# Tuning an antibody against a winged helix-turn-helix regulator

The surface this antibody covers consists of two helical stretches and the loop between them, with charged and polar side chains around a small hydrophobic patch. It belongs to a winged helix-turn-helix transcriptional regulator from the Terrabacteria group of bacteria.

Target sequence, possibly one domain of a larger protein: MNMKLQNNDEIRVQIFKALADETRLEIIRMLKHVDKEISCGEVGENINISKSTASYHFKILREAGLISTRKEAQTKYVQLRLDTFETYLSHFLDSL

Starting antibody Fv: VH: EVQLVQSGAEVKKPGESLKISCRGSGYTFTFYWMGWVRQMPGKGLEWMGIIHTGNSDTRYSPSFQGQVTISADKSINTAYLQWSSLKASDTAMYYCARGPLIPTSVIAGYQYWGQGTLVTVSS VL: DIQMTQSPSSLSASVGDRVTITCRASQSIGNKLNWYQQKPGKTPKLLIYAASKLYSGVPSRFSGSGSGTDFTLTISSLQPEDFATYYCQQYNYYLIYSFGQGTKVEIK

Predicted structure:
């Protein structure tokens, strides 16, 4: 990140807002535990939420830089962006 | 569609060994814990143990520790329950069930079950 | 080890009755309790997780309540398909589970 172009506190606030939800914390906890990307449908099934609700949460997490997404055919995959956690949330994943 | 398909019924004599299987399909096998549950004829459900199929981390009920071996072969998406020496009291239905993705999951229950393997041990 | 005790062991009821089944843990398990239904010759089905949350596809006549050591499964209006055995299951100790002994619900 170029500090001349962005305020670190603006980034931190966006991250904290994205993490201030029990469902999004559960998603992060789940993604921490898998060793490769997981489909959005599989995430939704495991926390018993609709596909549209899962998409809403993924958008928030992605816009905060906490996950990356990839689309293959009609399936969306997600995984943690570990670099964001290492930079802004030292030790957070370990405590989760 | 998530499916757990177990090996067929077994008729054995006391002292014989046995290994029964549970093949998972329709999901990423290595992401989930797989549990084993015993049900003796006319009795309730008994939790036996659980294995993480991706890394083989295995946990046993105290009642079954040392009595059975739980294992998995992730190359063929299959979990196993094994006895080195069967007893007549091992006569029961044995279910595999897909456990949680993580230990602290809000849904930490068994959502999907195999059809069961009936094991009969009689002299 | 956490022991789960269900009450009653069996009950007889008529279609339309309100049915209440209790489960007691030998020590506090927070809300880490599931309820299952098993019909004769069938595999168990998850009904309730986290003590009170209804699993997907389960009819709304089923509800769960409680926390700590005392838990209740309620069927608000018993239907013919609800005659089965019901089990509670704790998961408070990191993946060390245990089931209650079961409660059989029979036709009166």
């Amino acid at each position: 990140m170029n500090m001349k172009l962005q305020n670190n506190d603006e980034i931190r606030v966006q991250i904290f807002k994205a993490l201030a939800d029990e469902t999004r914390l559960e998603i992060i906890r789940m993604l921490k535990h898998v060793d490769k990307e997981i489909s959005c449908g599989e995430v939704g099934e495991n926390i018993n939420i609709s596909k549209s609700t899962a998409s809403y949460h993924f958008k928030i997490l992605r816009e905060a830089g906490l996950i990356s997404t990839r689309k293959e055919a009609q399936t969306k995959y997600v995984q943690l962006r570990l670099d964001t956690f290492e930079t802004y949330l030292s030790h957070f994943l370990d405590s989760l | 569609e998530v499916q757990l398909v177990q090996s067929g019924a077994e008729v054995k004599k006391p002292g014989e060994s046995l290994k029964i299987s549970c093949r998972g399909s329709g999901y990423t096998f290595t992401f989930y814990w797989m549990g084993w549950v015993r049900q003796m004829p006319g009795k309730g459900l008994e939790w036996m143990g659980i294995i993480h199929t991706g890394n083989s981390d295995t946990r046993y009920s105290p009642s079954f520790q040392g009595q059975v071996t739980i294992s998995a072969d992730k190359s063929i998406n299959t979990a196993y329950l094994q006895w080195s020496s069967l007893k007549a009291s091992d006569t029961a239905m044995y279910y595999c069930a897909r456990g949680p993705l993580i230990p602290t999951s809000v849904i930490a229950g068994y959502q999907y079950w195999g059809q069961g393997t009936l094991v009969t041990v009689s002299s | 080890d956490i022991q789960m005790t269900q009450s009653p062991s069996s009950l007889s009821a008529s279609v339309g009755d309100r049915v209440t089944i209790t489960c007691r843990a030998s020590q506090s398990i927070g809300n880490k309790l599931n309820w299952y239904q098993q019909k004769p010759g069938k595999t168990p089905k998850l009904l309730i997780y986290a003590a009170s949350k209804l699993y997907s596809g389960v009819p709304s006549r089923f509800s769960g309540s409680g926390s700590g050591t005392d838990f209740t499964l309620t069927i608000s209006s018993l239907q013919p398909e609800d005659f089965a055995t019901y089990y509670c299951q704790q998961y408070n100790y990191y993946l060390i589970y245990s089931f209650g002994q079961g409660t059989k619900v029979e036709i009166k």

Binder residues carry the label VH or VL and are numbered sequentially along each chain, not by an antibody numbering scheme. Every structure and effect described here comes from computational prediction, and none has been measured.

## Round 1: VH Thr28Leu

VH Thr28Leu is likely to be detrimental to binding, relative to the starting design. The CDR-H1 threonine only grazes target Lys36 and Glu42, and with leucine the complex cannot be placed reliably. A larger, nonpolar side chain may suit these charged neighbors poorly. Threonine stays.

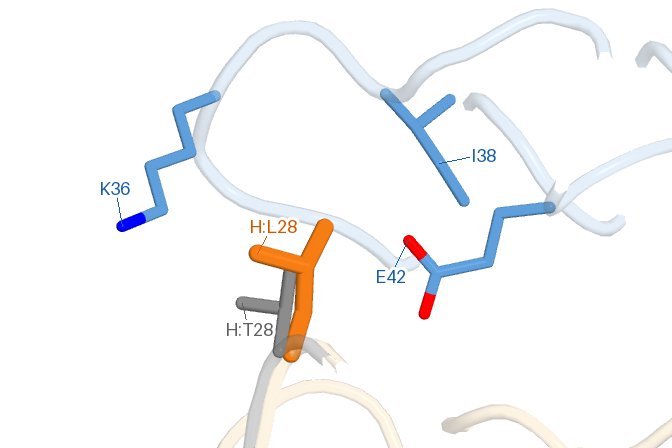
VH Thr28Leu overlaid on the earlier pose near target Lys36, Ile38 and Glu42, with the old side chain gray, the new one orange and target residues blue. Dashes in these pictures mark polar contacts in a single prediction; the text follows the consensus of the predictions, so the two can differ.

## Round 2: VH Leu101Ile + Gln111Arg

Modeling suggests that, with VH Leu101Ile + Gln111Arg, the binder gains affinity. Both positions lie in CDR-H3. Isoleucine rests against target Met30, Val34 and Asn46, as leucine does. At VH 111, glutamine hardly reaches target Glu45 and Asn46, whereas the longer arginine hydrogen-bonds to Asn46 and the backbone of Glu45. These bonds may help, but this round cannot divide the credit. Both mutations are carried forward.

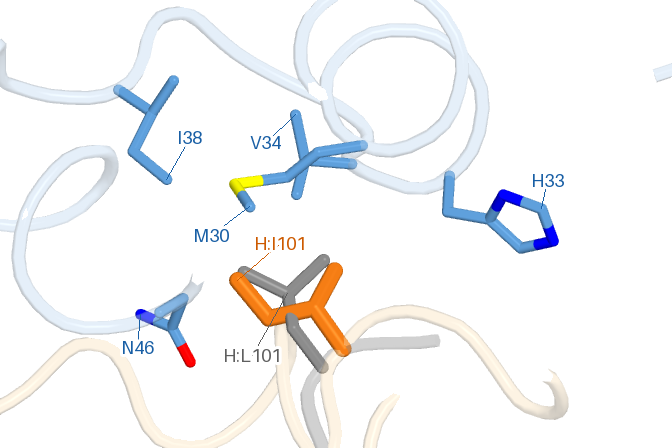
VH Leu101Ile with target Met30, His33, Val34, Ile38 and Asn46.

## Round 3: VH Arg98Tyr

With VH Arg98Tyr in the binder, predicted affinity falls sharply. This arginine, at the base of CDR-H3, forms a salt bridge with target Glu45. Tyrosine has no positive charge to offer, which may be why the variant finds no dependable binding position. Arginine is retained.

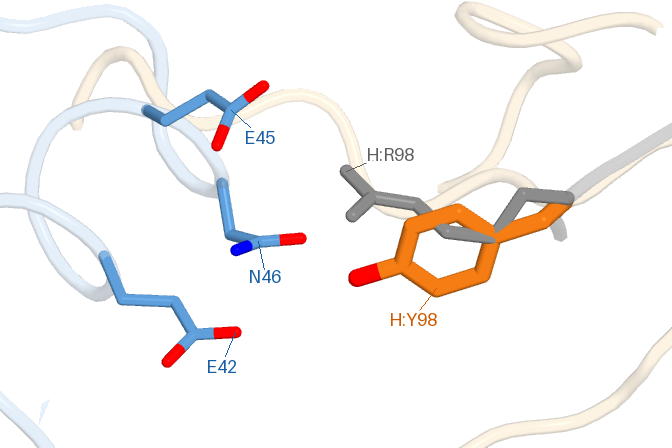
VH Arg98Tyr overlaid on the earlier pose near target Glu42, Glu45 and Asn46.

## Round 4: VH Ile102Gly

The VH Ile102Gly variant has higher computed affinity than the best design so far. Isoleucine lies against target Arg29, Met30 and His33, while glycine only brushes His33. Nearby, however, VH Ile101 gains contact with target His33, and VH Val106 settles against Glu26. Removing the side chain may let CDR-H3 fit the helix better, so a residue that touches the target is not necessarily helping. Glycine is carried forward.

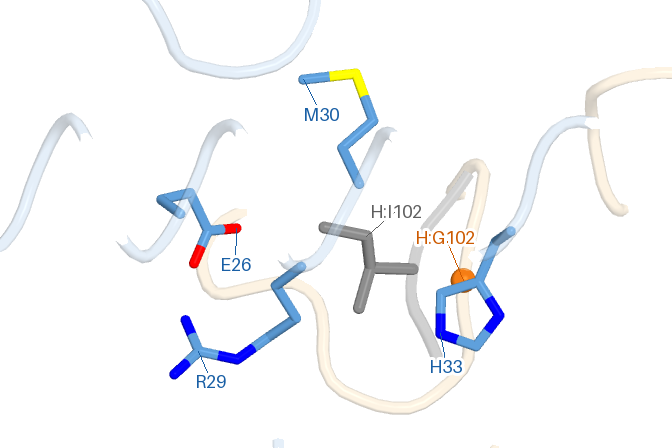
VH Ile102Gly with target Glu26, Arg29, Met30 and His33.

## Round 5: VL Tyr49Phe

Relative to the best design so far, VL Tyr49Phe seems in the model to leave complex formation unaffected. This framework tyrosine leans on target Asn48 and hydrogen-bonds to it. Phenylalanine keeps the ring contact without the bond, suggesting that the hydroxyl adds little. The mutation is not adopted.

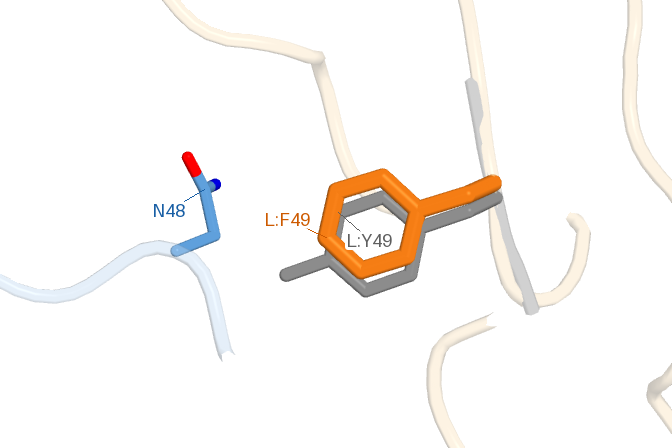
VL Tyr49Phe beside target Asn48.

## Round 6: VL Tyr55Phe

According to the model, VL Tyr55Phe probably does not alter affinity. The CDR-L2 tyrosine also rests against target Asn48, whereas phenylalanine makes no consistent contact with the target. This contact appears dispensable, but with nothing gained, tyrosine stays.

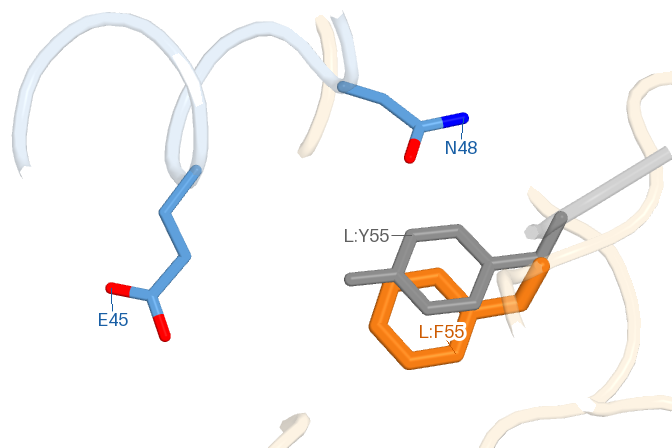
VL Tyr55Phe with target Glu45 and Asn48.

## Round 7: VH Phe31Glu

VH Phe31Glu is expected to be highly detrimental to binding. The CDR-H1 ring sits against Val34, Lys36 and Ile38 in the target loop, and the glutamate variant yields no reliable arrangement of the complex. Although the lysine could partner an acid, covering the hydrophobic valine and isoleucine probably matters more. Phenylalanine remains.

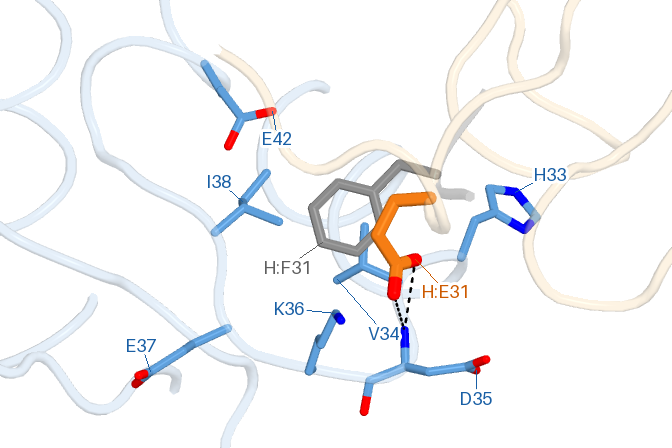
VH Phe31Glu with the target segment from His33 to Ile38, and Glu42.

## Round 8: VL Ser56Asp

Modeling suggests that the binder retains its affinity with VL Ser56Asp. Serine and aspartate alike only skim target Asn48 from CDR-L2, so the added charge seems to find no partner at this edge of the interface. Serine is kept.

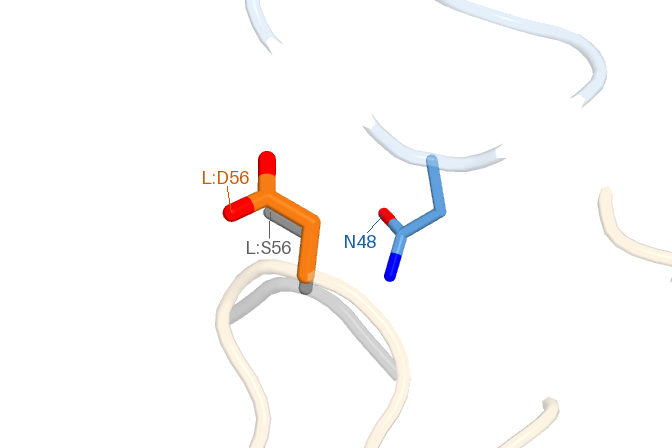
VL Ser56Asp beside target Asn48.

## Round 9: VH Thr28Asn + Arg98Glu

When VH Thr28Asn + Arg98Glu enter the binder, predicted affinity drops steeply. In the best design so far, VH Thr28 now makes side-chain and backbone hydrogen bonds with target Glu42, and VH Arg98 pairs with Glu45. The variant cannot be positioned with confidence. An acid facing Glu45 is a plausible cause, but the asparagine's share is unknown. Neither mutation is kept.

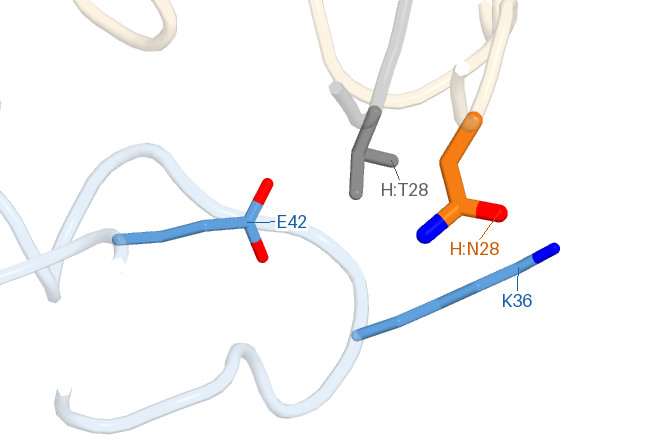
VH Thr28Asn with target Lys36 and Glu42.

## Round 10: VH Arg111Lys

The VH Arg111Lys variant roughly matches the best design so far in computed affinity. In that design's model, the arginine forms a salt bridge with target Glu45, and lysine does the same. Either long, positive side chain appears to serve, and arginine stays.

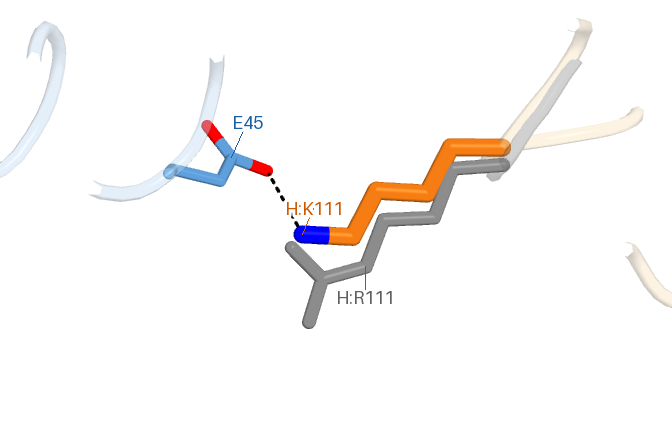
VH Arg111Lys beside target Glu45.

## Round 11: VH Val106Leu

VH Val106Leu seems to make little difference to predicted complex formation. Valine, in CDR-H3, nestles against target Glu26 and hydrogen-bonds to it through the backbone, while leucine makes only a glancing contact. The contacts do not explain why this loss costs so little. Valine is retained.

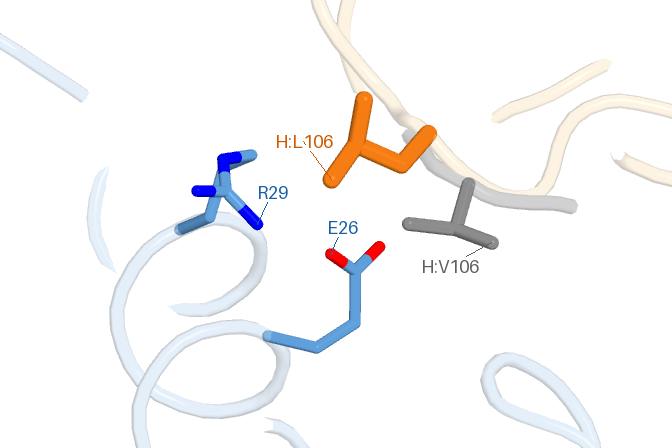
VH Val106Leu with target Glu26 and Arg29.

## Round 12: VH Arg98Asp

The model indicates that VH Arg98Asp probably lowers affinity greatly. A short acid replaces the salt-bridge partner of target Glu45, and no trustworthy pose emerges. Charge repulsion may contribute, but uncharged tyrosine is also very costly here, so the common cause is more likely the loss of arginine. The mutation is discarded.

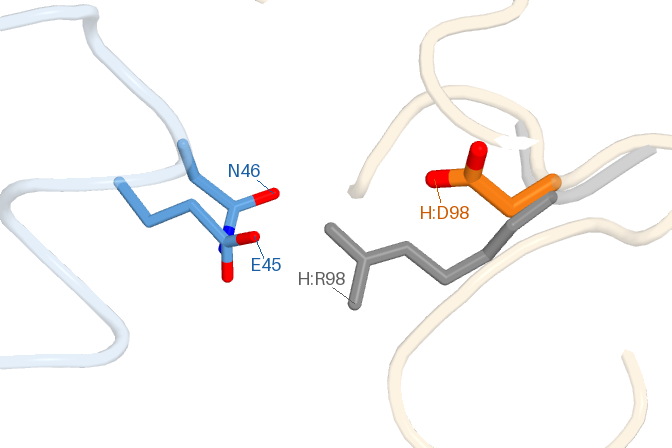
VH Arg98Asp overlaid on the earlier pose near target Glu45 and Asn46.

## Round 13: VH Ser105Lys + Val106Tyr

VH Ser105Lys + Val106Tyr is predicted to be detrimental to binding. At VH 105, serine's faint contact with target Glu26 gives way to an equally faint one between lysine and the like-charged Arg29. Tyrosine still lies against Glu26 but lacks valine's backbone hydrogen bond, and the distant bond from VH Thr28 to target Glu42 also disappears. The bulkier pair may shift the binder, though neither mutation can be singled out. Both are dropped.

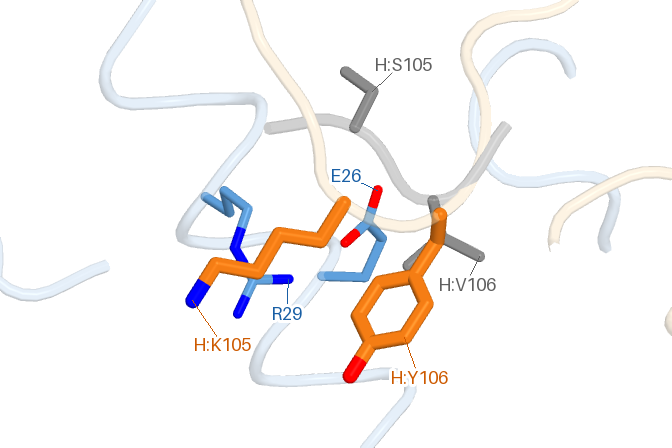
VH Ser105Lys + Val106Tyr with target Glu26 and Arg29.

## Round 14: VH Ile101Leu

Modeling suggests that, with VH Ile101Leu, the binder loses affinity. Restoring the original leucine preserves the contacts with target Met30, Val34 and Asn46 but gives up the one with His33. This isolates half of the round 2 pair and suggests that isoleucine's branching fits better, at least beside VH Gly102. Isoleucine stays.

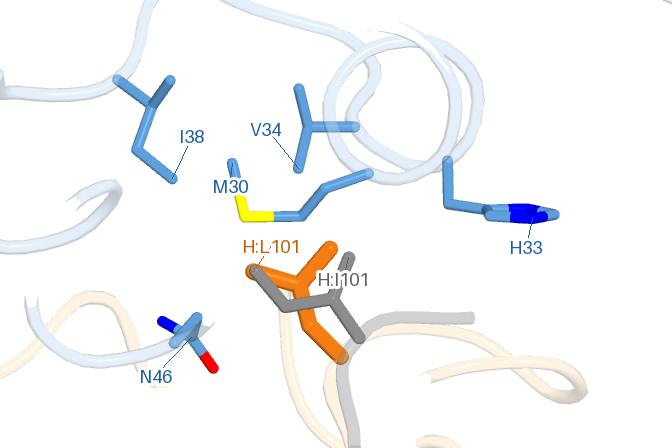
VH Ile101Leu with target Met30, His33, Val34, Ile38 and Asn46.

## Round 15: VH Thr104Asp

Putting VH Thr104Asp into the binder raises its predicted affinity. Threonine, in CDR-H3, simply rests against target Arg29. Aspartate keeps that contact, forms a salt bridge with Lys32, and both touches and hydrogen-bonds to His33. VH Ile101 loses its own contact with His33, but an acid on this basic face of the helix appears to more than compensate. Aspartate is carried forward.

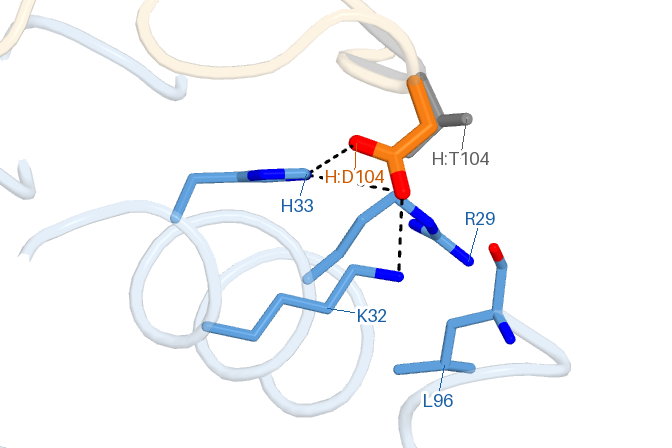
VH Thr104Asp with target Arg29, Lys32, His33 and Leu96.

## Round 16: VH Asp104Ser + Arg111Lys

The VH Asp104Ser + Arg111Lys variant has lower computed affinity than the best design so far. Serine retains the contact with target Arg29 but loses those with Lys32 and His33. Arginine, which here lies against target Asn46 and hydrogen-bonds to the backbone of Glu45 and Asn46, gives way to a lysine that forms a salt bridge with Glu45. Lysine alone is neutral in round 10, so losing aspartate is the likelier cause, although that comparison uses an earlier design. Neither mutation is adopted.

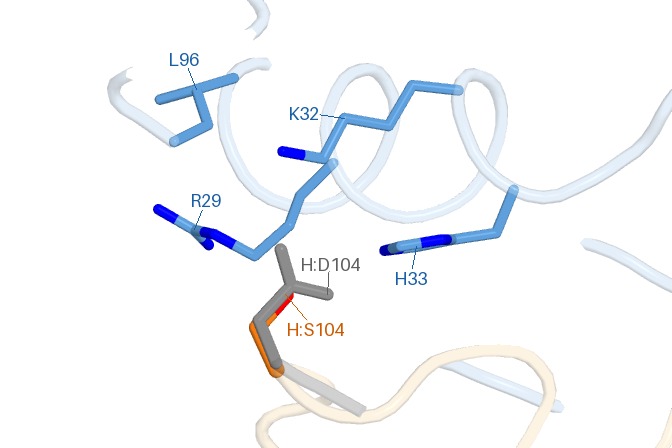
VH Asp104Ser with target Arg29, Lys32, His33 and Leu96.

## Round 17: VH Phe31Thr

In the model, VH Phe31Thr seems to disfavor complex formation strongly. Where phenylalanine covers target Val34, Lys36 and Ile38, threonine scarcely reaches Val34 and Ile38. VH Ile101 also loses contact with Val34, and VH Arg111 loses its hydrogen bond to the Glu45 backbone. Taken with the glutamate result, this suggests that a large hydrophobic ring here steadies the wider interface. Phenylalanine is kept.

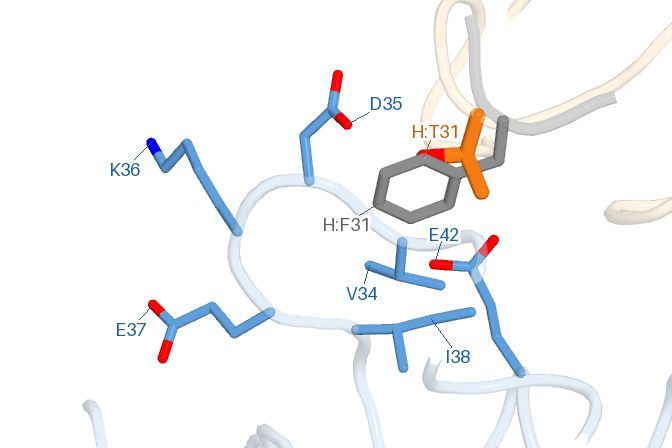
VH Phe31Thr with the target loop from Val34 to Ile38, and Glu42.

## Round 18: VH Arg98Trp + Arg111Ser

By prediction, VH Arg98Trp + Arg111Ser probably reduces affinity severely. The pair removes both the salt bridge from VH Arg98 to target Glu45 and the arginine that engages the Glu45 and Asn46 backbone, and the binding position becomes uncertain. Replacing VH Arg98 alone is already very costly, so serine's effect cannot be judged. Both arginines remain.

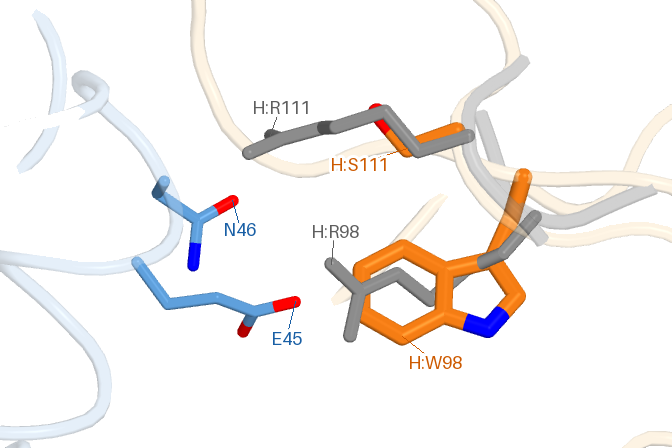
VH Arg98Trp + Arg111Ser overlaid on the earlier pose near target Glu45 and Asn46.

## The resulting design

The best design overall is that of round 15, carrying VH Leu101Ile + Ile102Gly + Thr104Asp + Gln111Arg, all in CDR-H3. It is predicted to bind far better than the starting antibody, although its modeled interface is only moderately certain.

Its sequence: VH: EVQLVQSGAEVKKPGESLKISCRGSGYTFTFYWMGWVRQMPGKGLEWMGIIHTGNSDTRYSPSFQGQVTISADKSINTAYLQWSSLKASDTAMYYCARGPIGPDSVIAGYRYWGQGTLVTVSS VL: DIQMTQSPSSLSASVGDRVTITCRASQSIGNKLNWYQQKPGKTPKLLIYAASKLYSGVPSRFSGSGSGTDFTLTISSLQPEDFATYYCQQYNYYLIYSFGQGTKVEIK

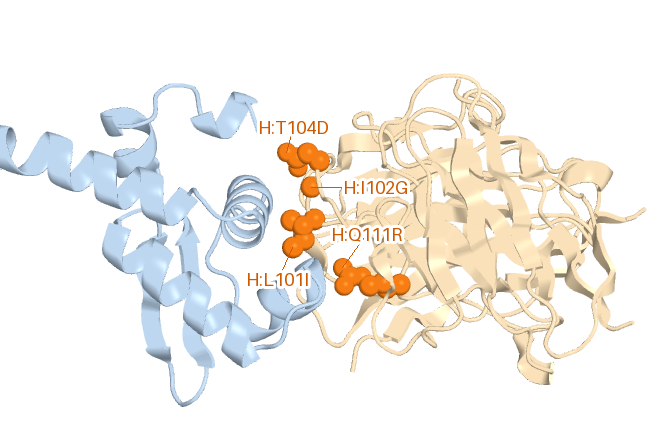
The whole final complex, with the target pale blue, the binder pale orange and side chains that differ from the start as orange spheres.

## What this target wants from a binder

The predictions favor matching each part of the surface with complementary chemistry. Around target Glu45 and Asn46, they favor arginine at VH 98 and a long, positive side chain at VH 111. VH Thr28, Tyr32 and Tyr112 add hydrogen bonds along this acidic stretch, though the two tyrosines are untested. The hydrophobic patch of target Met30, Val34 and Ile38 is best served by phenylalanine at VH 31 and isoleucine at VH 101. On the basic face formed by target Arg29, Lys32 and His33, the predictions favor aspartate at VH 104, with glycine at VH 102 apparently giving the loop room.

The largest predicted losses accompany replacing VH Arg98 or putting a smaller, polar residue at VH 31. Leucine at VH 28 or 101 and the lysine and tyrosine pair at VH 105 and 106 are also best avoided. The VL positions around target Asn48 tolerate the modest changes tried, but offer no predicted gain.